How does a small helical protein hold on to a surface that is partly oily and partly charged? The target is a Kazal-like domain-containing protein from Atherinomorphae, and its site sets methionine and leucine on a helix among glutamates, lysines and polar strands. A binder has to cover the hydrophobic groups without stranding the polar ones away from water.

Target sequence: MKTCTHGAMCVVKNDKPVCECTEACTLISDPVCGSDGQSYRSPCEMRAMGCTLQKDIRIQHKGPCGESKHCRTHIKVKGHA

Starting 66-residue minibinder: NMSLNEAKRIFKEAFEEIIKILPKGSVNFMSFLLSIYQELSSLLSYDQREEFQKFFREVVESYINN

The predicted pose of the binder on its target:
């Protein structure tokens, strides 16, 4: 009867349906910026955190938050710093 | 076995240490929080894990929304 969201698995414990976050992540570094505005070490860790926080977090862009200045390689175009 | 109150205390103490060391927005920040949460949660009885998850969510969201 319990609906699980955000990647949680519905399991039965002590005759009660409960939601568990069971994803194990490797330590492979593949940074992403989540739609929650937080940086994650990998998409796997983003999904695990989203499950744990019960938030729908999707990849906003690759790389940590705050690295891109308009989603372009733009390091040479401004000239003033 | 670890009690729920002990898990909450340990997490909060670790959280306060982490925010002194890692800047908000570091890719390692969320990873450390998740690792500590997962380890402590694994030491709790099933009945206590749901409440511990709620506690974790409140602490983390209070900090990141600040």
């Amino acid at each position: 009867m319990k609906t699980c969201t955000h990647g949680a698995m519905c399991v039965v414990k002590n005759d009660k349906p409960v939601c568990e976050c069971t994803e194990a992540c490797t330590l492979i570094s593949d940074p992403v910026c989540g739609s929650d505005g937080q940086s994650y070490r990998s998409p796997c860790e983003m999904r695990a955190m989203g499950c744990t926080l019960q938030k729908d977090i999707r990849i906003q862009h690759k790389g940590p938050c705050g690295e891109s200045k308009h989603c372009r390689t733009h390091i040479k175009v401004k000239g003033h710093a | 076995n670890m009690s729920l109150n002990e898990a909450k205390r340990i997490f909060k103490e670790a959280f306060e240490e982490i925010i002194k060391i890692l800047p908000k927005g570091s890719v390692n920040f969320m990873s450390f929080l998740l690792s500590i949460y997962q380890e402590l949660s694994s030491l709790l009885s099933y009945d206590q894990r749901e409440e511990f998850q709620k506690f974790f969510r409140e602490v983390v969201e209070s900090y990141i929304n600040n």

Every complex here is a computer model, so each binding outcome is a prediction rather than a measurement. The binder meets the target mainly through its second and third helices. Substitutions are always in the binder, and each mutant is built on and compared with the incumbent, the best design so far.

## Positions 37, 53 and 60

What follows from changing tyrosine 37 to phenylalanine, glutamine 53 to glutamate and valine 60 to aspartate?

Prediction: Binding is weaker. Phe37 still touches target Thr52, but Glu53 loses the glutamine's hydrogen bond to that residue's backbone, and binder Arg57 releases target Gln54. Asp60 puts a charge against the target's oily Leu53, probably a costly place for one.

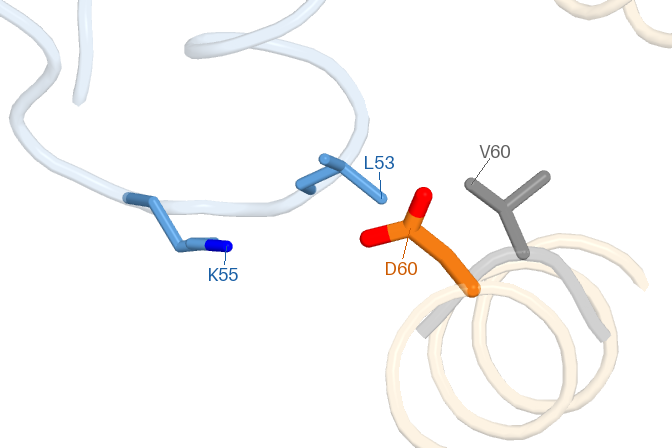
Valine 60 to aspartate near target Leu53 and Lys55, with the old side chain gray, the new one orange and target residues blue. The close-ups each come from a single predicted structure, whose polar contacts are dashed; the discussion ignores those that don't recur across predictions.

## Positions 34, 47, 57 and 61

How does the binder take leucine 34 to tyrosine, aspartate 47 to asparagine, arginine 57 to tyrosine and glutamate 61 to methionine?

Prediction: The modelled interaction gets much weaker, with no reliable pose. In the incumbent, Leu34 nestles against target Glu45, Ala48 and Met49, while Asp47 and Arg57 hydrogen-bond to target Asn14 and Gln54. A ring at 34 may fit poorly, though any of the substitutions could contribute.

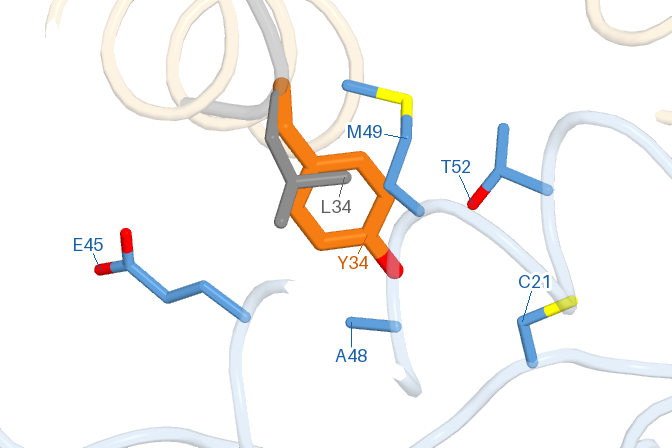
Leucine 34 to tyrosine, overlaid on the incumbent's pose beside target Glu45, Ala48 and Met49.

## Positions 25, 32 and 61

What about glycine 25 to threonine, phenylalanine 32 to aspartate and glutamate 61 to arginine?

Prediction: Binding is essentially unchanged. The loop's hydrogen bond to target Ser39 uses the backbone, which threonine also supplies. Positions 32 and 61 have little or no target contact before or after, which may explain why new charges pass unnoticed.

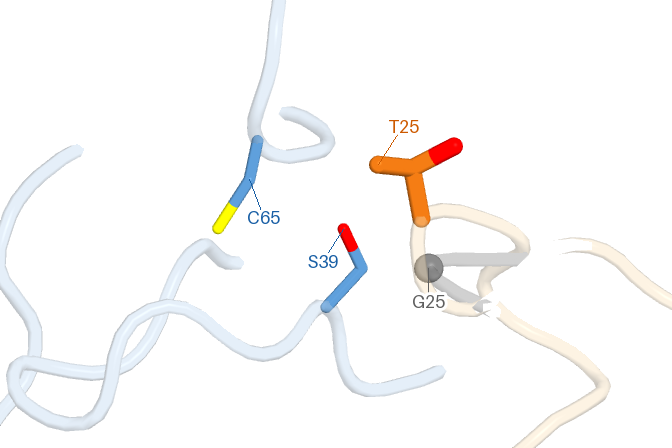
Glycine 25 to threonine near target Ser39 and Cys65.

## Positions 30, 31, 47 and 49

What happens with methionine 30 to leucine, serine 31 to asparagine, aspartate 47 to histidine and arginine 49 to histidine?

Prediction: The set is highly damaging, and the placement becomes uncertain. The incumbent's Met30 reaches target Gln38, Tyr40 and Met49, and Ser31 hydrogen-bonds to target Glu45. A branched chain and a larger polar group plausibly disturb that fit, although the histidines cannot be cleared.

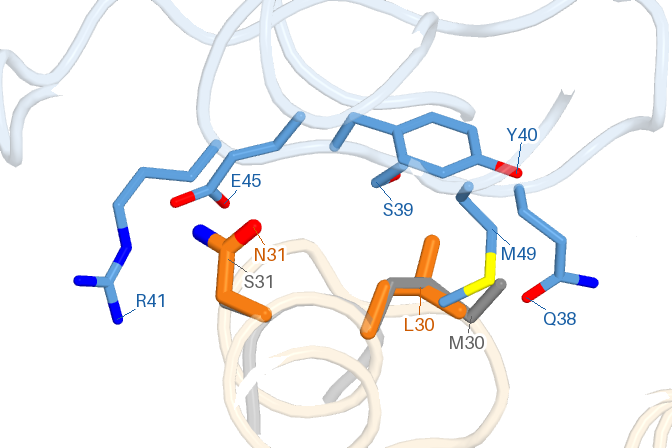
Methionine 30 to leucine and serine 31 to asparagine, overlaid on the incumbent's pose near target Tyr40, Glu45 and Met49.

## Positions 30, 33 and 53

Where do methionine 30 to isoleucine, leucine 33 to isoleucine and glutamine 53 to leucine lead?

Prediction: This mutant binds more weakly. Ile30 keeps target Tyr40 and Met49 but misses Gln38, and Ile33 loses a faint contact with Met49. Leu53 of the binder touches target Thr52, yet its side chain cannot hydrogen-bond. The link from Arg57 to target Gln54 also goes, so several small losses may add up.

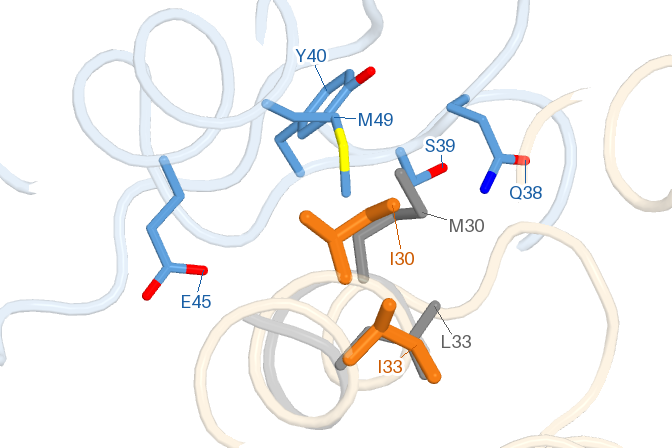
Methionine 30 and leucine 33, each to isoleucine, near target Gln38, Tyr40 and Met49.

## Positions 37 and 64

Do tyrosine 37 to phenylalanine and isoleucine 64 to leucine make a difference?

Prediction: Both are tolerated together, without a gain. Position 37 still rests on target Thr52 and position 64 on target Gln38. The tyrosine hydroxyl appears dispensable, and the incumbent stays.

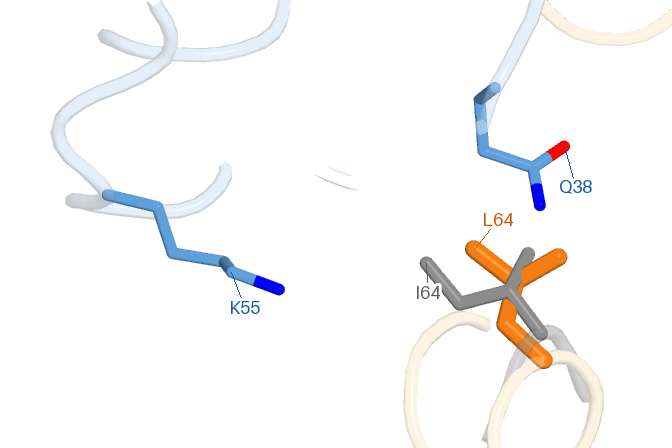
Isoleucine 64 to leucine near target Gln38 and Lys55.

## Positions 27 and 37

What comes of valine 27 to tyrosine with tyrosine 37 to threonine?

Prediction: Binding holds about level. Tyr27 keeps target Pro31, Ser39 and Tyr40 and trades Pro64 for Arg41. Thr37 no longer reaches target Thr52, and the hydrogen bonds from binder Gln53 and Arg57 disappear. Either the new ring compensates, or those contacts matter less than they seem to.

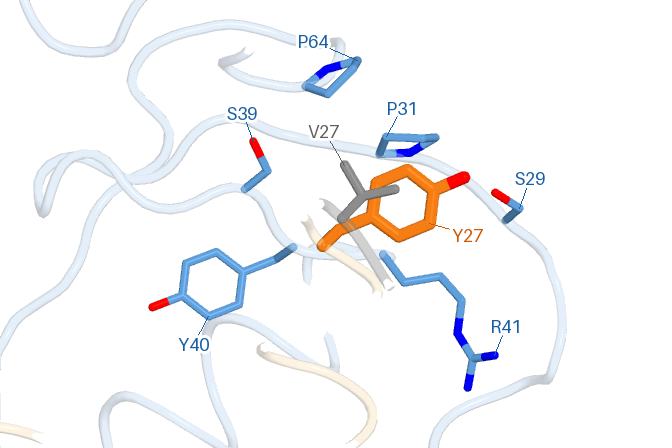
Valine 27 to tyrosine near target Pro31, Ser39, Tyr40 and Arg41.

## Positions 56 and 64

How does phenylalanine 56 to tyrosine fare alongside isoleucine 64 to leucine?

Prediction: The pair is advantageous, and this mutant becomes the incumbent. Tyr56 gives up target Met49 but stays on Thr52 and Leu53, adding a hydrogen bond to Thr52. Binder Gly25 now pairs backbone to backbone with target Ser39. Leu64, still on target Gln38, made no evident difference earlier, so the new hydroxyl is the likelier cause.

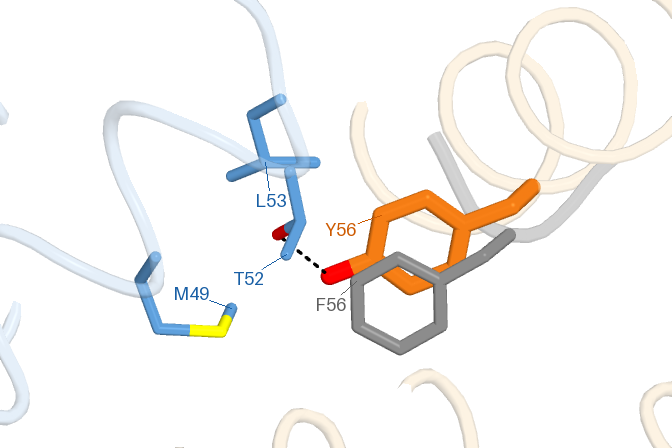
Phenylalanine 56 to tyrosine near target Met49, Thr52 and Leu53.

## Positions 30, 31 and 46

What is the effect of methionine 30 to glutamine, serine 31 to lysine and tyrosine 46 to valine?

Prediction: Binding is far weaker, and no dependable pose emerges. Glutamine makes the contact with target Tyr40 and Met49 polar, while valine shrinks the group beside target Lys13 and Val18. Lysine could in principle pair with target Glu45, but may be too long for the serine's place.

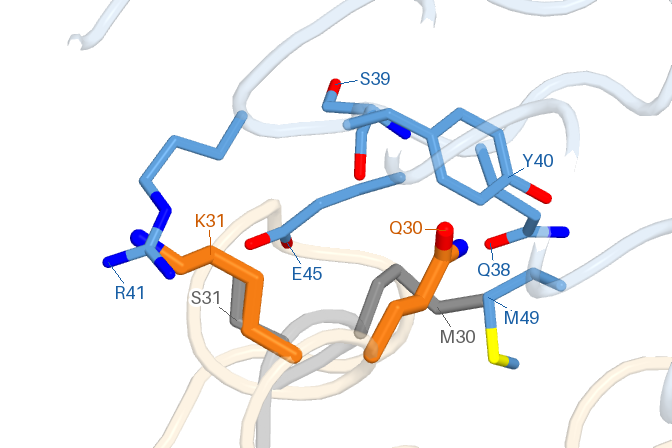
Methionine 30 to glutamine and serine 31 to lysine, overlaid on the incumbent's pose near target Tyr40, Arg41 and Glu45.

## Positions 1, 27, 37 and 61

What do asparagine 1 to serine, valine 27 to alanine, tyrosine 37 to phenylalanine and glutamate 61 to leucine do together?

Prediction: The modelled interaction gets stronger, and all four carry forward. Ser1 is off the interface, Ala27 retains target Ser39, Tyr40 and Arg41, and Phe37 retains Thr52. Where glutamate only grazed target Leu53 and Lys55, Leu61 settles against both. That extra hydrophobic cover is a plausible source of the gain, though it is not tested alone.

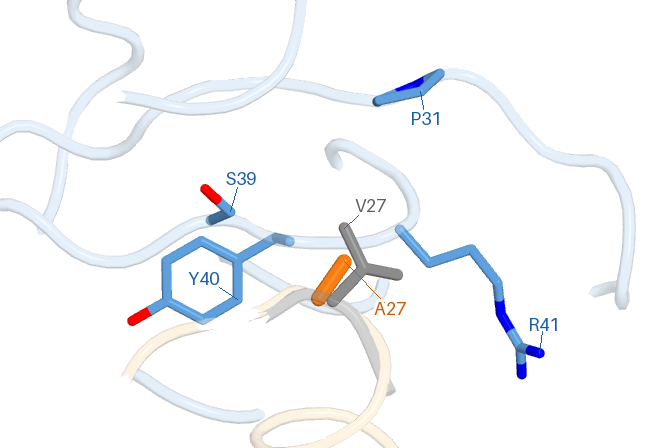
Valine 27 to alanine near target Ser39, Tyr40 and Arg41.

## Positions 25, 27, 33 and 34

Next come glycine 25 to valine, alanine 27 to isoleucine, leucine 33 to tryptophan and leucine 34 to alanine: with what result?

Prediction: The binder holds more weakly, in a different pose. Its Val25 and Ile27 leave the target's Ser39 region for the stretch from Ala24 to Leu27. Trp33 loses target Met49, and Ala34 touches only Thr52. Trimming Leu34 may remove an anchor that keeps the helix in position.

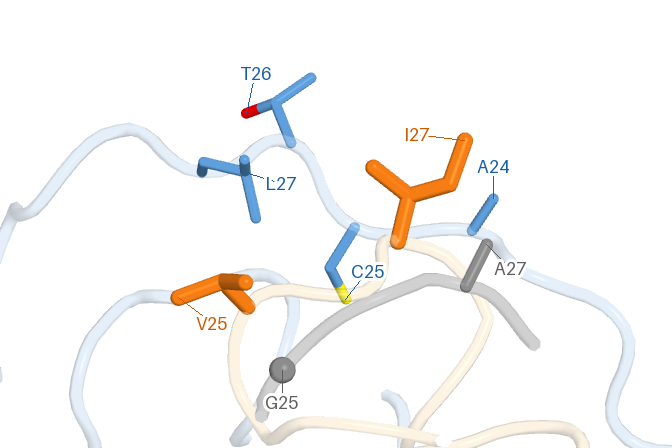
Alanine 27 to isoleucine and glycine 25 to valine near target Ala24 through Leu27, with the old binder overlaid on the new pose.

## Positions 38, 46, 57 and 64

How about glutamine 38 to leucine, tyrosine 46 to alanine, arginine 57 to alanine and leucine 64 to glutamine?

Prediction: This combination is damaging. Ala57 still touches target Leu53 but loses arginine's hydrogen bond to its backbone and the contact with Gln54. Ala46 leaves target Lys13 and Glu20, Leu38 stays peripheral, and Gln64 remains on target Gln38. New contacts from binder Met30 and Ser31 apparently fail to make up the difference.

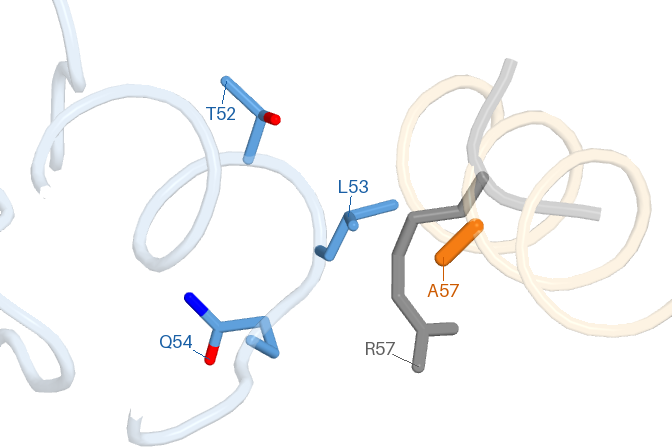
Arginine 57 to alanine near target Thr52, Leu53 and Gln54.

## Positions 34 and 46

What if leucine 34 and tyrosine 46 both go to phenylalanine?

Prediction: Binding is much weaker. Phe34 keeps target Ala48 and Met49 but exchanges Glu45 for Thr52. Phe46 exchanges target Glu20 for Asn14, and binder Arg49 loses its salt bridge to Glu20. These shifts hardly account for so large a drop, but the earlier tyrosine mutant also suggests that rings suit position 34 badly.

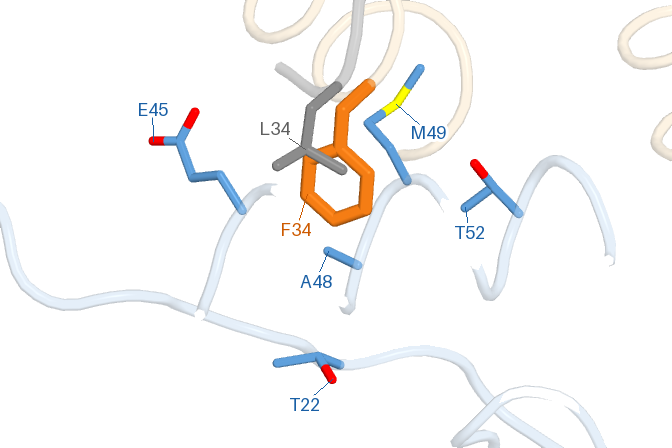
Leucine 34 to phenylalanine near target Glu45, Ala48, Met49 and Thr52.

## Positions 33, 46, 56 and 57

What results from leucine 33 to lysine, tyrosine 46 to aspartate, tyrosine 56 to leucine and arginine 57 to asparagine?

Prediction: The interaction weakens sharply, leaving no trustworthy pose. Leu56 lacks the hydroxyl that bonds to target Thr52, and Asn57 lacks arginine's reach. Judging from the incumbent, Lys33 would bring a charge near target Met49, and Asp46 a like charge near target Glu20. Each could hurt.

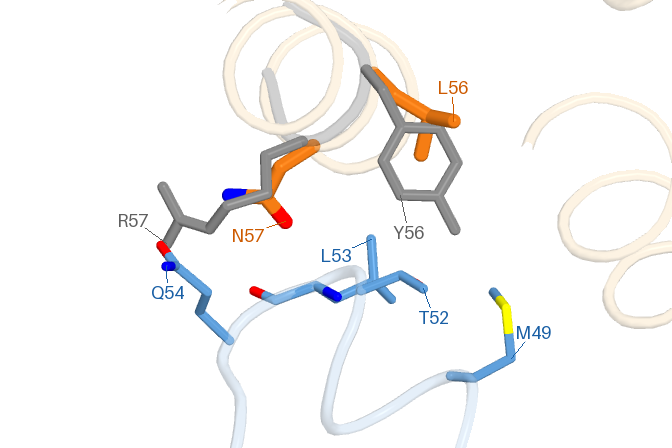
Arginine 57 to asparagine and tyrosine 56 to leucine, overlaid on the incumbent's pose near target Thr52, Leu53 and Gln54.

## Positions 37, 49, 57 and 61

How do phenylalanine 37 to tyrosine, arginine 49 to glutamine, arginine 57 to aspartate and leucine 61 to phenylalanine combine?

Prediction: The mutant binds far more weakly, and its pose is unresolved. Tyr37 served in earlier incumbents, making it an unlikely culprit. Gln49 cannot form the salt bridge to target Glu20, Asp57 has no side-chain donor for the backbone of target Leu53, and Phe61 may crowd that leucine.

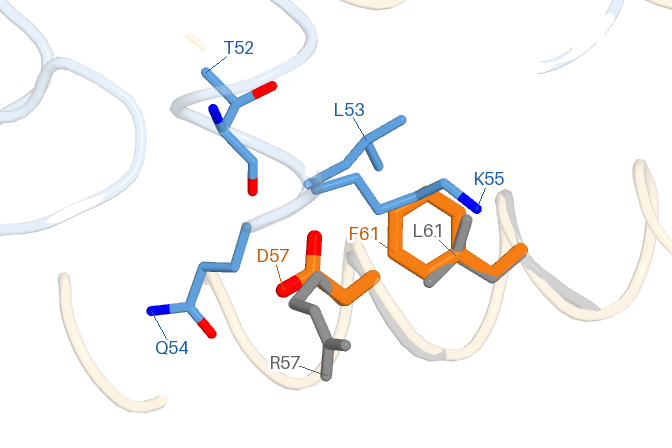
Leucine 61 to phenylalanine and arginine 57 to aspartate, overlaid on the incumbent's pose near target Leu53, Gln54 and Lys55.

## Positions 32, 45 and 46

What happens with phenylalanine 32 to serine, serine 45 to proline and tyrosine 46 to glutamine?

Prediction: Binding is stronger, and all three are kept. The contacts do not explain why. Positions 32 and 45 stay clear of the target, and Gln46 only brushes target Lys13, Val18 and Glu20. Binder Leu33 leaves target Met49, while Arg49 loses its salt bridge and sits near the target's like-charged Lys13. Proline might stiffen the loop before the third helix, but that is conjecture.

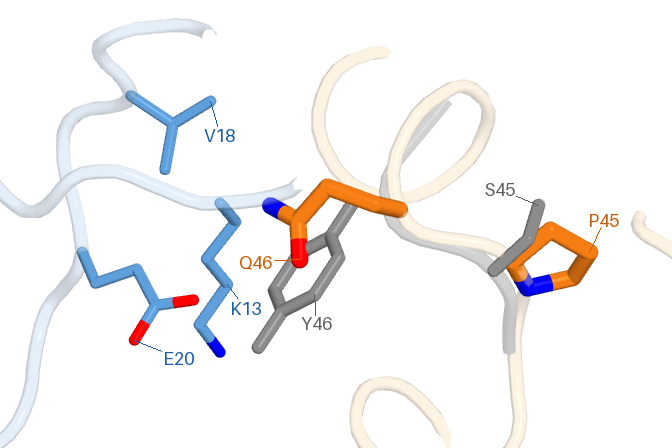
Tyrosine 46 to glutamine and serine 45 to proline, with target Lys13, Val18 and Glu20.

## What this target wants

That last mutant is the best overall, with a confidently modelled interface and much stronger predicted binding than the starting design.

Final sequence: SMSLNEAKRIFKEAFEEIIKILPKGSANFMSSLLSIFQELSSLLPQDQREEFQKFYREVVLSYLNN

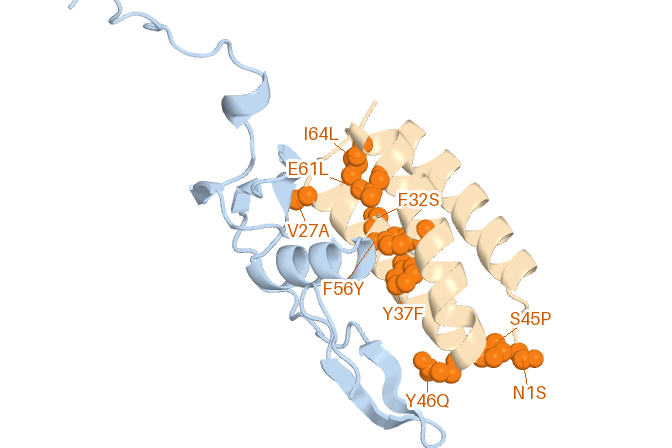
The final complex, with the target pale blue, the binder pale orange and side chains that differ from the start as orange spheres.

On the binder's second helix, the predictions favor flexible Met30 against target Gln38 and Tyr40, small Ser31 hydrogen-bonding to target Arg41 and Glu45, and aliphatic Leu34 against target Glu45, Ala48 and Met49. Every mutant that alters one of these fares worse, although always with other substitutions present.

On the third helix, they favor surrounding target Leu53 with the hydrophobic surfaces of Tyr56, Val60 and Leu61. Hydrogen-bond donors complete the patch: Tyr56 to target Thr52, and Gln53 and Arg57 to the nearby target backbone. Positions 27, 32 and 37 look more forgiving, and neither a ring at 46 nor the salt bridge from 49 appears essential.

The models argue against rings or alanine at 34, branched or polar replacements at 30, larger side chains at 31, acids at 53 or 60, and giving up arginine at 57.